# Fitting an antibody to a CdiI immunity protein

This site sets acidic side chains, which are costly to strip of water, beside aromatic rings and a stretch of helix with very small residues. A binder has to accommodate all three at once. The target is a CdiI immunity protein domain-containing protein from Nocardioides, and the binder is an antibody Fv.

Target sequence: MTAASEAEWPALWHLMGAYLHQDFDAFGTIDENIDLFVVDSPDLAPALPSEIDRALRALPTEAALEAFVDDLGCQVRAPDNLTYREWLTRIADRVRAATA

Starting design: VH: DVQLQESGPSLVKPSQTLSLTCSVTGDSISDREWSWIRKFPGNRLEYMGYVLNDRFTFYNPSLKSRISITRDTSKNQYYLDLNSVTTEDTATYYCANASGVYWGQGTLVTVSA VL: DIVLTQSPATLSVTPGNSVSLSCRASQSVLNRLHWYQQKSHESPRLLIKFASESLSGIPSRFSGSGSGTDFTLSINSVETEDFGMYFCQQRYTISSTFGGGTKLEIK

A model of the two together, with the target as the first chain:
Amino acid sequence: MTAASEAEWPALWHLMGAYLHQDFDAFGTIDENIDLFVVDSPDLAPALPSEIDRALRALPTEAALEAFVDDLGCQVRAPDNLTYREWLTRIADRVRAATA
Amino acid sequence: DVQLQESGPSLVKPSQTLSLTCSVTGDSISDREWSWIRKFPGNRLEYMGYVLNDRFTFYNPSLKSRISITRDTSKNQYYLDLNSVTTEDTATYYCANASGVYWGQGTLVTVSA
Amino acid sequence: DIVLTQSPATLSVTPGNSVSLSCRASQSVLNRLHWYQQKSHESPRLLIKFASESLSGIPSRFSGSGSGTDFTLSINSVETEDFGMYFCQQRYTISSTFGGGTKLEIK
């Protein structure tokens, strides 16, 4: 089982723990918080899509992805109409576009 | 119903450390963002920084290494330490939650010889 | 840092008249601009979040508008209880900033 750690997953660790916490909606929607992460973290944000791709390869089930995201410190769930795989893919695409 | 209350000294001498406590009731401080803001004479507000869980803090660059914001979840309190104060740090200090809906009443700290 | 410039610095008004307070940002903050009221000897009170969203319990005479760099707080038919300081705050960047304030006073 892939373990969440800052050393192994620095961009995901920061996004999930510092931006997707219980008070995220004080700063906007989930997507707007991801955008804040990109603005605030120019040294980390470019690596986020590759970290997501790696996690999706290493974790084949929804249960494993959910547990991994929880271990990263995320306090929000994937939107009702998305699996965790789909949600993480959307996040990667959004950040990739913002850092191109 | 969330309530915040600042406590600490009202007078601090230059070069000393200003230390304040924010006591939070009505909610747990765990996994939430908690801020310090100060208001100078002349009505200028300055966002000082926040603490979020045991892993993340933010400090206003204008305060550099002088500021530390910490917490104690067992007491449901968070703290401000501001080192090497000068008379320019005289202000009313507020604690506040992430959304800005809940503020403490504020505490005036005067820095004077 | 994002500079928020509030104007006018002081606004004198007779109760019953309507006023508009301006906050201008040095760069776009999207809709991430918030308005506070602070009366003498009180803590700041959040009135409007995200440029135009009123908080529960805020009188309907307060409204906010704008996006990007230009923001307005409107007070329709000012009441005597409305006098005090008004501040805008941006939370677009992690290093949040406040405007210099507008003092609303009785004419």

Every structure and outcome here is a computer prediction, with nothing measured in a lab. Binder residues carry H: or L: for the heavy or light chain, and target residues have no prefix. Numbering runs sequentially along each chain, not by an antibody scheme. Each variant is built on, and compared with, the best so far, called the working design.

## The CDR3 loops and the surroundings of Phe27

Does H:Gly100→Phe + L:Thr93→Leu make the binder less sticky toward the target?

No, it is predicted to be far stickier, and this becomes the working design. Position H:100 has no stable target contact before or after. L:Leu93 grazes Val39 and Asp40, where threonine grazed only Asp40, and some packing elsewhere, on Gln22, Phe27 and Gly28, is lost. These contacts do not explain the gain, and neither mutation can be credited alone.

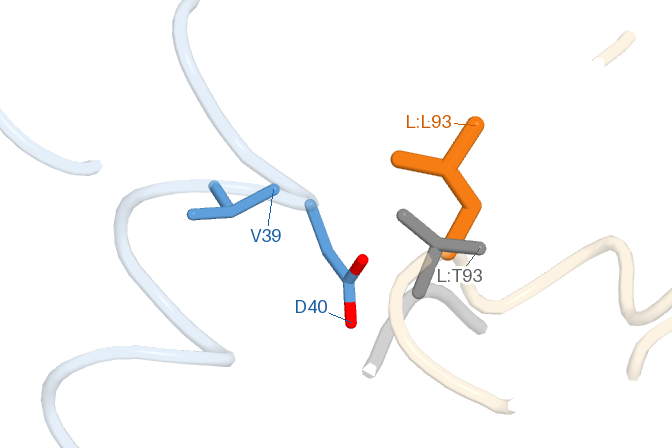
L:Thr93→Leu, with the old side chain in gray, the new one in orange, and target residues Val39 and Asp40 in blue. The close-ups each come from a single predicted structure, whose polar contacts are dashed; the text counts only contacts that most of the models share.

How does L:Ile94→Phe affect binding?

Very unfavorably, by prediction. Isoleucine rests against Asp40 and hydrogen-bonds to it through the backbone. Phenylalanine keeps the packing and reaches Tyr19 but loses the bond, perhaps because the larger ring displaces the loop.

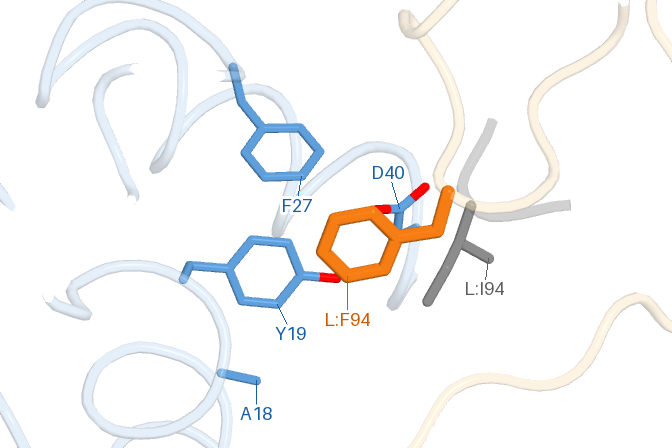
L:Ile94→Phe beside the target's Tyr19, Phe27 and Asp40.

What is the expected outcome of H:Glu33→Leu?

Probably improved binding, and the mutation is kept. Both residues lie against Phe27 and make a backbone hydrogen bond to Asp23. Leucine plausibly suits the ring better while removing a negative charge near the aspartate. Elsewhere, H:Asp31 gains a hydrogen bond to Gln75, L:Phe50 regains Gly28, and L:Arg32 shifts its packing from Leu36 to Glu32.

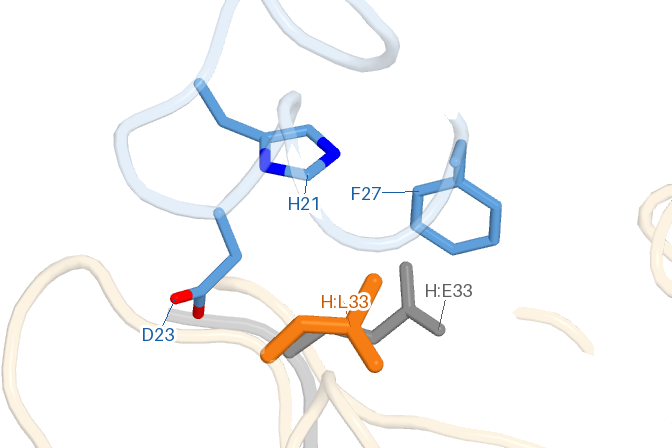
H:Glu33→Leu with the target's His21, Asp23 and Phe27.

With L:Ile94→Leu, does the binder lose any grip?

No, its predicted grip is about the same, and isoleucine stays. In the working design, L:Ile94 now sits among Tyr19, Phe27, Leu36 and Asp40. Leucine meets the same residues, so this largely hydrophobic patch seems to accept either isomer.

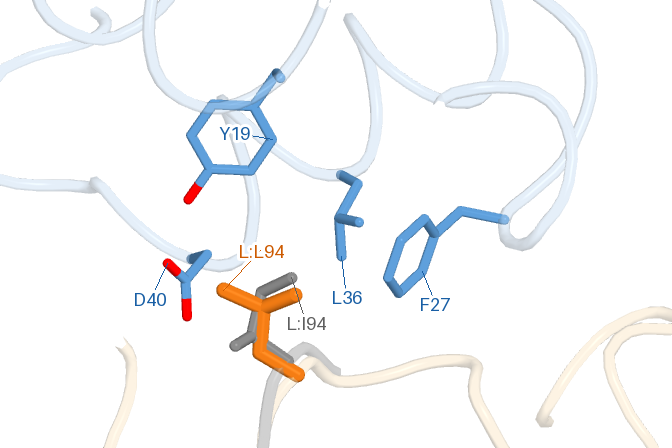
L:Ile94→Leu among the target's Tyr19, Phe27, Leu36 and Asp40.

## CDR-H2 and the other contact loops

What effect does H:Leu52→Lys have?

A strongly unfavorable one on predicted binding. Leucine lies against Ala18 and His21, whereas the lysine variant yields no reliable placement on the target. A flexible, charged side chain may be a poor substitute for that compact nonpolar contact.

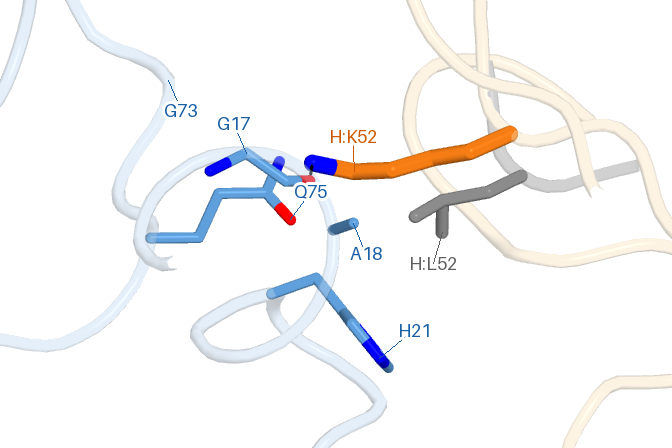
H:Leu52→Lys near the target's Gly17, Ala18 and His21.

What can be expected from H:Phe100→Tyr + L:Leu93→Ser?

Probably much weaker binding. Neither ring at H:100 holds a steady contact. L:Leu93 brushes Leu36, Val39 and Asp40, while serine brushes only Leu36, and H:Arg32 loses its packing against Gln22. Both mutations add polarity, but such small contact changes hardly account for so large a loss.

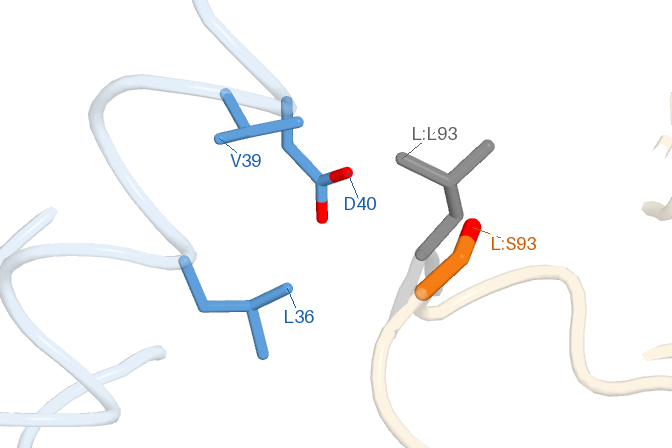
L:Leu93→Ser with the target's Leu36, Val39 and Asp40.

Is the binder less sticky with H:Asp31→His + H:Ala98→Tyr?

Yes, far less in the prediction. In the working design, H:Asp31 hydrogen-bonds to Gln75 and H:Ala98 fits against Asp23. The variant has no dependable bound arrangement. Tyrosine may crowd the space that alanine occupies, though losing the aspartate could also matter.

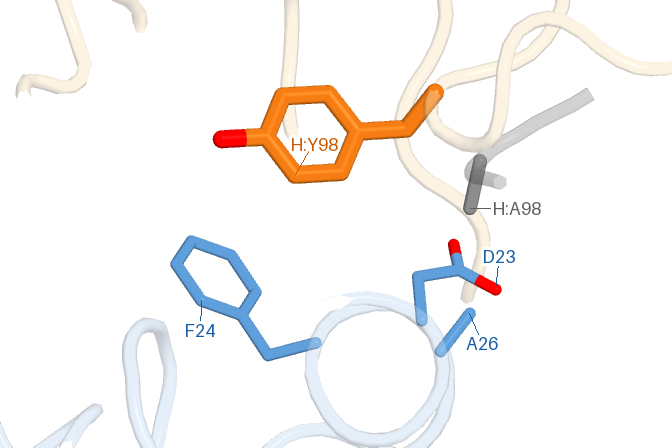
H:Ala98→Tyr near the target's Asp23, Phe24 and Ala26.

How does binding respond to H:Phe56→His + L:Arg32→Asp?

Predicted binding suffers badly, and the docking becomes uncertain. H:Phe56 normally covers Trp13, His14, Gly17 and Ala18, while L:Arg32 forms a salt bridge with Glu32 and a hydrogen bond to the Phe27 backbone. A smaller, more polar ring could be responsible, as could an acid facing another acid.

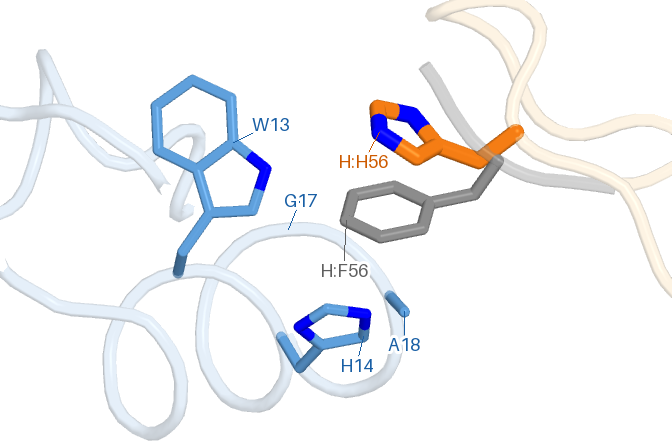
H:Phe56→His, laid onto the earlier design's pose, with the target's Trp13, His14, Gly17 and Ala18.

What is the predicted result of H:Leu52→Tyr?

Probably greatly diminished binding. Tyrosine keeps leucine's contact with His21 but loses Ala18. Its long, rigid ring may be unable to settle against the helix as leucine does.

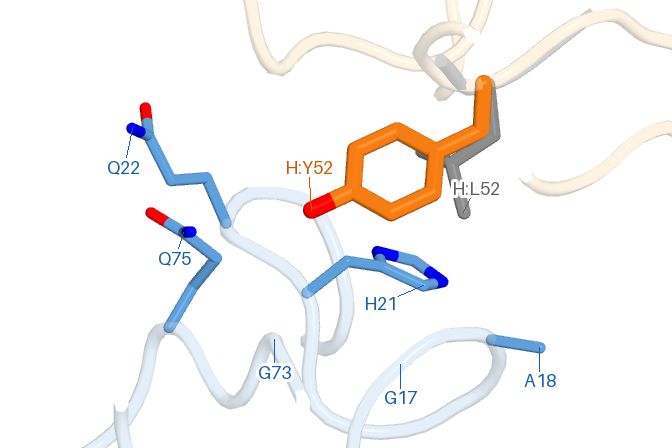
H:Leu52→Tyr with the target's Ala18, His21 and Gln75.

## CDR-H1 and its partners across the interface

Does H:Leu33→Val + L:Leu93→Val loosen the binder's hold?

No, the modelled hold is about equal, and both leucines stay. H:Val33 preserves the backbone bond to Asp23 and the contact with Phe27, and also packs against Asp23. L:Val93 skims the same residues as leucine. H:Asp31 trades its bond to Gln75 for a backbone bond to Gln22. Smaller aliphatic side chains appear adequate here, at least together.

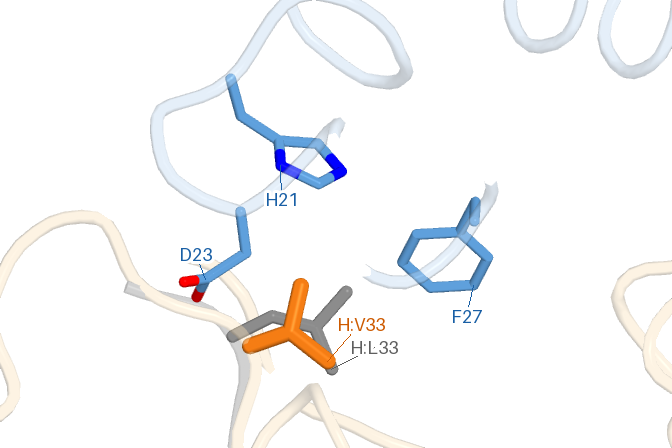
H:Leu33→Val beside the target's His21, Asp23 and Phe27.

What does H:Leu33→Glu + L:Leu93→Thr do to binding?

Restoring these starting residues is predicted to harm it greatly. H:Glu33 keeps leucine's contacts, but L:Thr93 no longer reaches Leu36. The H:Asp31 bond to Gln75 also goes, as does the packing of L:Arg32 on Glu32 and of L:Ile94 on Tyr19. The loss exceeds the earlier gain from H:Leu33 alone, hinting that a nonpolar L:93 matters too.

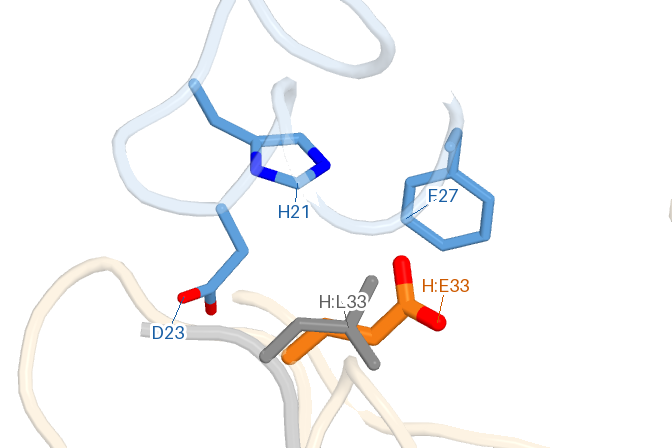
H:Leu33→Glu near the target's His21, Asp23 and Phe27.

What outcome is expected for H:Leu52→Phe + H:Arg55→Lys?

Probably far weaker binding, with no trustworthy placement of the binder. H:Leu52 ordinarily touches Ala18 and His21, while H:Arg55 lies against Trp13 and hydrogen-bonds to the Leu72 backbone. Phenylalanine may fit as poorly as tyrosine, and lysine lacks arginine's flat guanidinium group, but their effects cannot be separated.

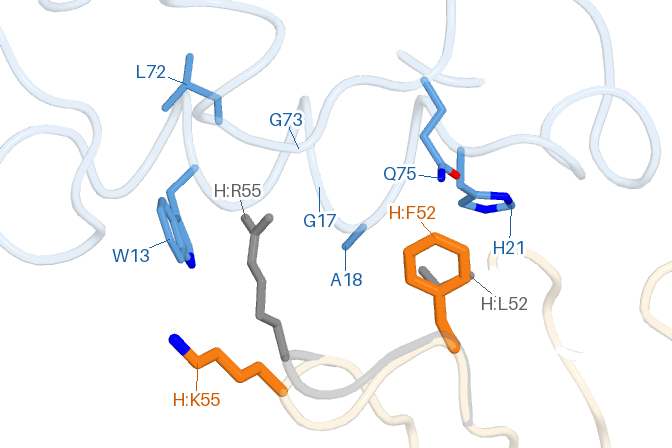
H:Leu52→Phe + H:Arg55→Lys, laid onto the earlier design's pose, with the target's Trp13, Ala18, His21 and Leu72.

With H:Arg32→His + L:Arg32→Lys, does the binder become less sticky?

No, it is predicted to be stickier, and both mutations join the working design. H:His32 still packs against Gln22 and Asp23 and bonds to Gln22, but replaces the Asp23 salt bridge with a hydrogen bond. L:Lys32 retains arginine's contacts, including the Glu32 salt bridge and the bond to the Phe27 backbone. The smaller residues may fit more easily, although the contacts do not reveal which one helps.

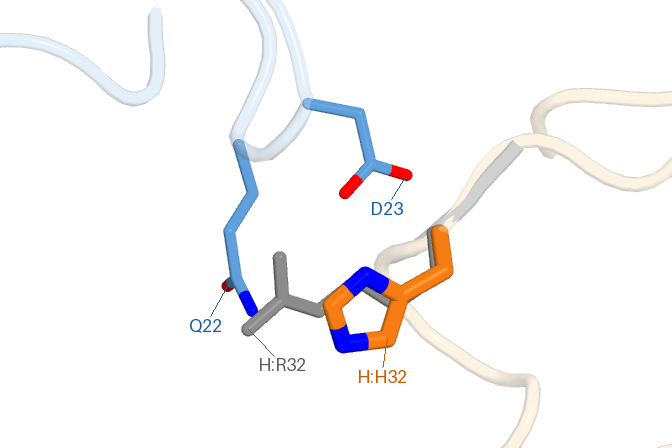
H:Arg32→His with the target's Gln22 and Asp23.

How does H:His32→Gly bear on binding?

The computed effect is roughly neutral, and histidine stays. Glycine gives up the bonds to Gln22 and Asp23 and only brushes His21 and Asp23. H:Asp31 gains a bond to His21, H:Leu33 moves from Phe27 to Asp23 and Phe24, and the light chain loses packing on Glu32 and Tyr19. The new contacts may compensate for the missing side chain.

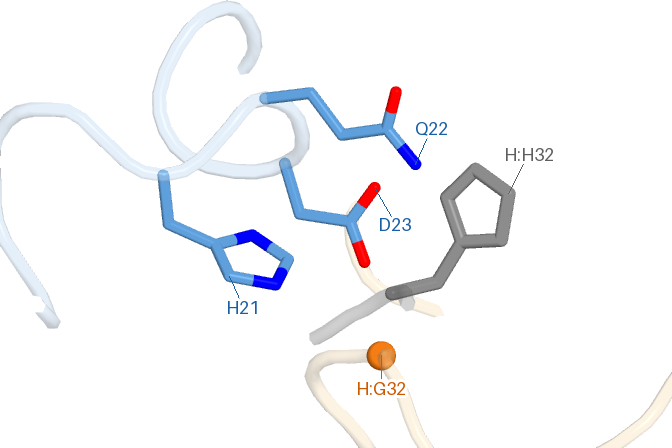
H:His32→Gly near the target's His21, Gln22 and Asp23.

What is H:Leu33→His expected to do?

Probably diminish binding. Histidine keeps leucine's contacts and adds packing on His21 and Asp23, plus a further hydrogen bond to Asp23. However, H:His32 loses its bond to Gln22, H:Leu52 leaves Ala18, and H:Asp31 swaps Gln75 for backbone bonds to His21 and Gln22. The polar ring seems to gain contacts at its neighbors' expense.

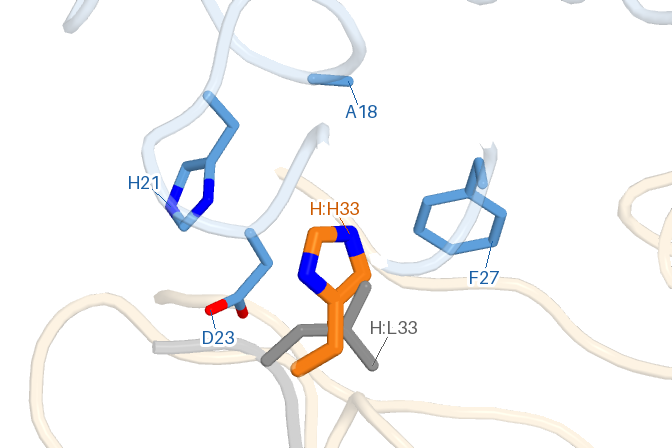
H:Leu33→His with the target's Ala18, His21, Asp23 and Phe27.

## The helix face around Ala18

Does H:Tyr50→His weaken the binder's grip?

No, the predicted grip is about the same, and tyrosine is retained. It only grazes Ala18, and histidine makes no lasting contact, so there is apparently little to lose. H:Arg55 gains a hydrogen bond to the Asp71 backbone without evident benefit.

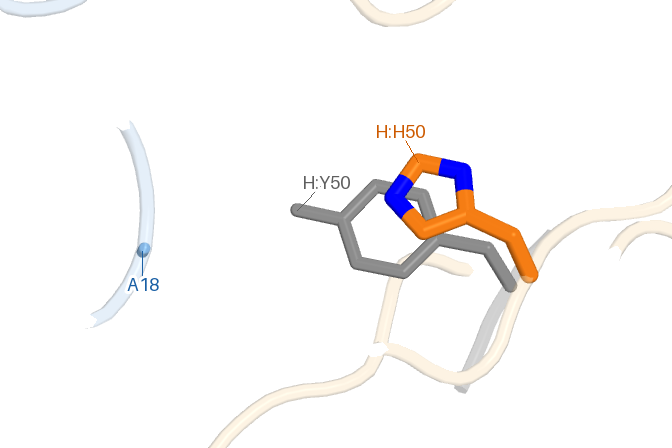
H:Tyr50→His beside the target's Ala18.

What is the effect of H:Phe56→Leu?

Modelled binding suffers severely. Phenylalanine spans Trp13, His14, Gly17 and Ala18, whereas leucine shifts to Ala18, Tyr19 and Phe24. CDR-H1 also rearranges its contacts, with H:His32 losing Gln22 and H:Asp31 losing Gln75. The small Gly17 and Ala18 probably leave a flat surface that suits a broad ring better than a branched chain.

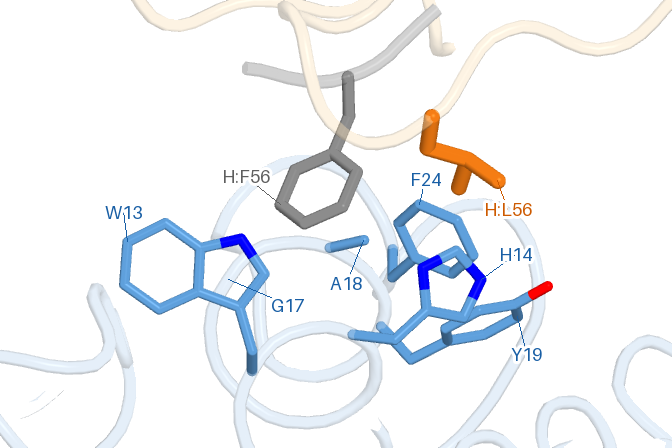
H:Phe56→Leu with the target's Trp13, His14, Gly17, Ala18, Tyr19 and Phe24.

What is the expected result of H:Leu52→Arg + H:Ala98→Val?

Probably weaker binding, so neither mutation is kept. Arginine loses Ala18 but lies against Gly17, His21 and Gln75 and bonds to the backbones of Gly17 and Gly73. Valine adds Phe27 to alanine's contact with Asp23. Meanwhile, H:Leu33 moves from Phe27 to His21, and L:Ile94 loses Phe27 and Leu36. The new bonds may not repay the lost hydrophobic packing, though neither mutation can be blamed alone.

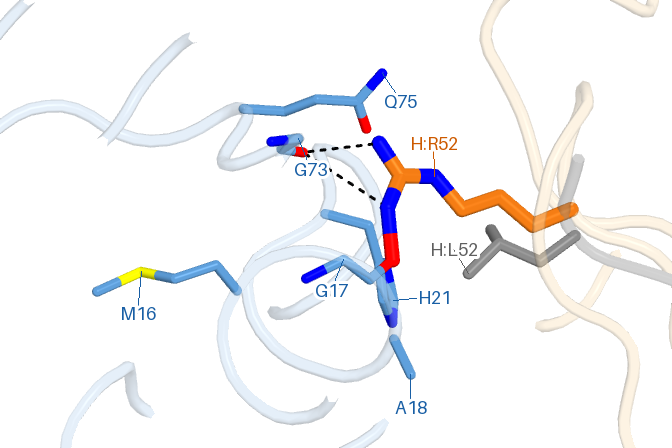
H:Leu52→Arg with the target's Gly17, Ala18, His21, Gly73 and Gln75.

## The whole interface

The best design carries H:Arg32→His + H:Glu33→Leu + H:Gly100→Phe + L:Arg32→Lys + L:Thr93→Leu. It is predicted to bind far better than the start, and its interface is modelled with confidence.

Final design: VH: DVQLQESGPSLVKPSQTLSLTCSVTGDSISDHLWSWIRKFPGNRLEYMGYVLNDRFTFYNPSLKSRISITRDTSKNQYYLDLNSVTTEDTATYYCANASFVYWGQGTLVTVSA VL: DIVLTQSPATLSVTPGNSVSLSCRASQSVLNKLHWYQQKSHESPRLLIKFASESLSGIPSRFSGSGSGTDFTLSINSVETEDFGMYFCQQRYLISSTFGGGTKLEIK

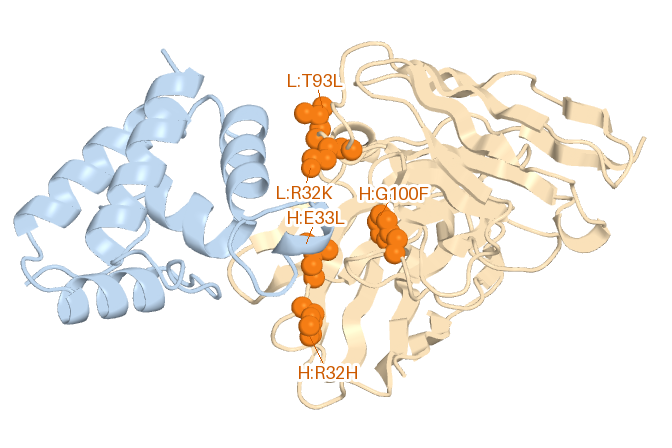
The final complex, with the target in pale blue, the binder in pale orange, and side chains that differ from the start as orange spheres.

What does this target want from a binder?

The predictions favor closely fitted nonpolar side chains. On the helix, that means phenylalanine at H:56 and leucine at H:52, with H:Arg55 alongside on Trp13. Around Phe27, it means leucine or perhaps valine at H:33, and isoleucine or leucine at L:94. Phenylalanine at H:100 together with an aliphatic L:93 is also favored, despite little direct contact.

A positive residue at L:32 facing Glu32 and a small one at H:98 look worth keeping, though that evidence comes from paired mutations. H:32 accepts histidine or glycine, and H:50 tyrosine or histidine.

The predictions argue against charged or aromatic residues at H:52, leucine at H:56, phenylalanine at L:94, and glutamate or histidine at H:33. They also disfavor extra hydrogen bonds that come at the cost of existing hydrophobic packing.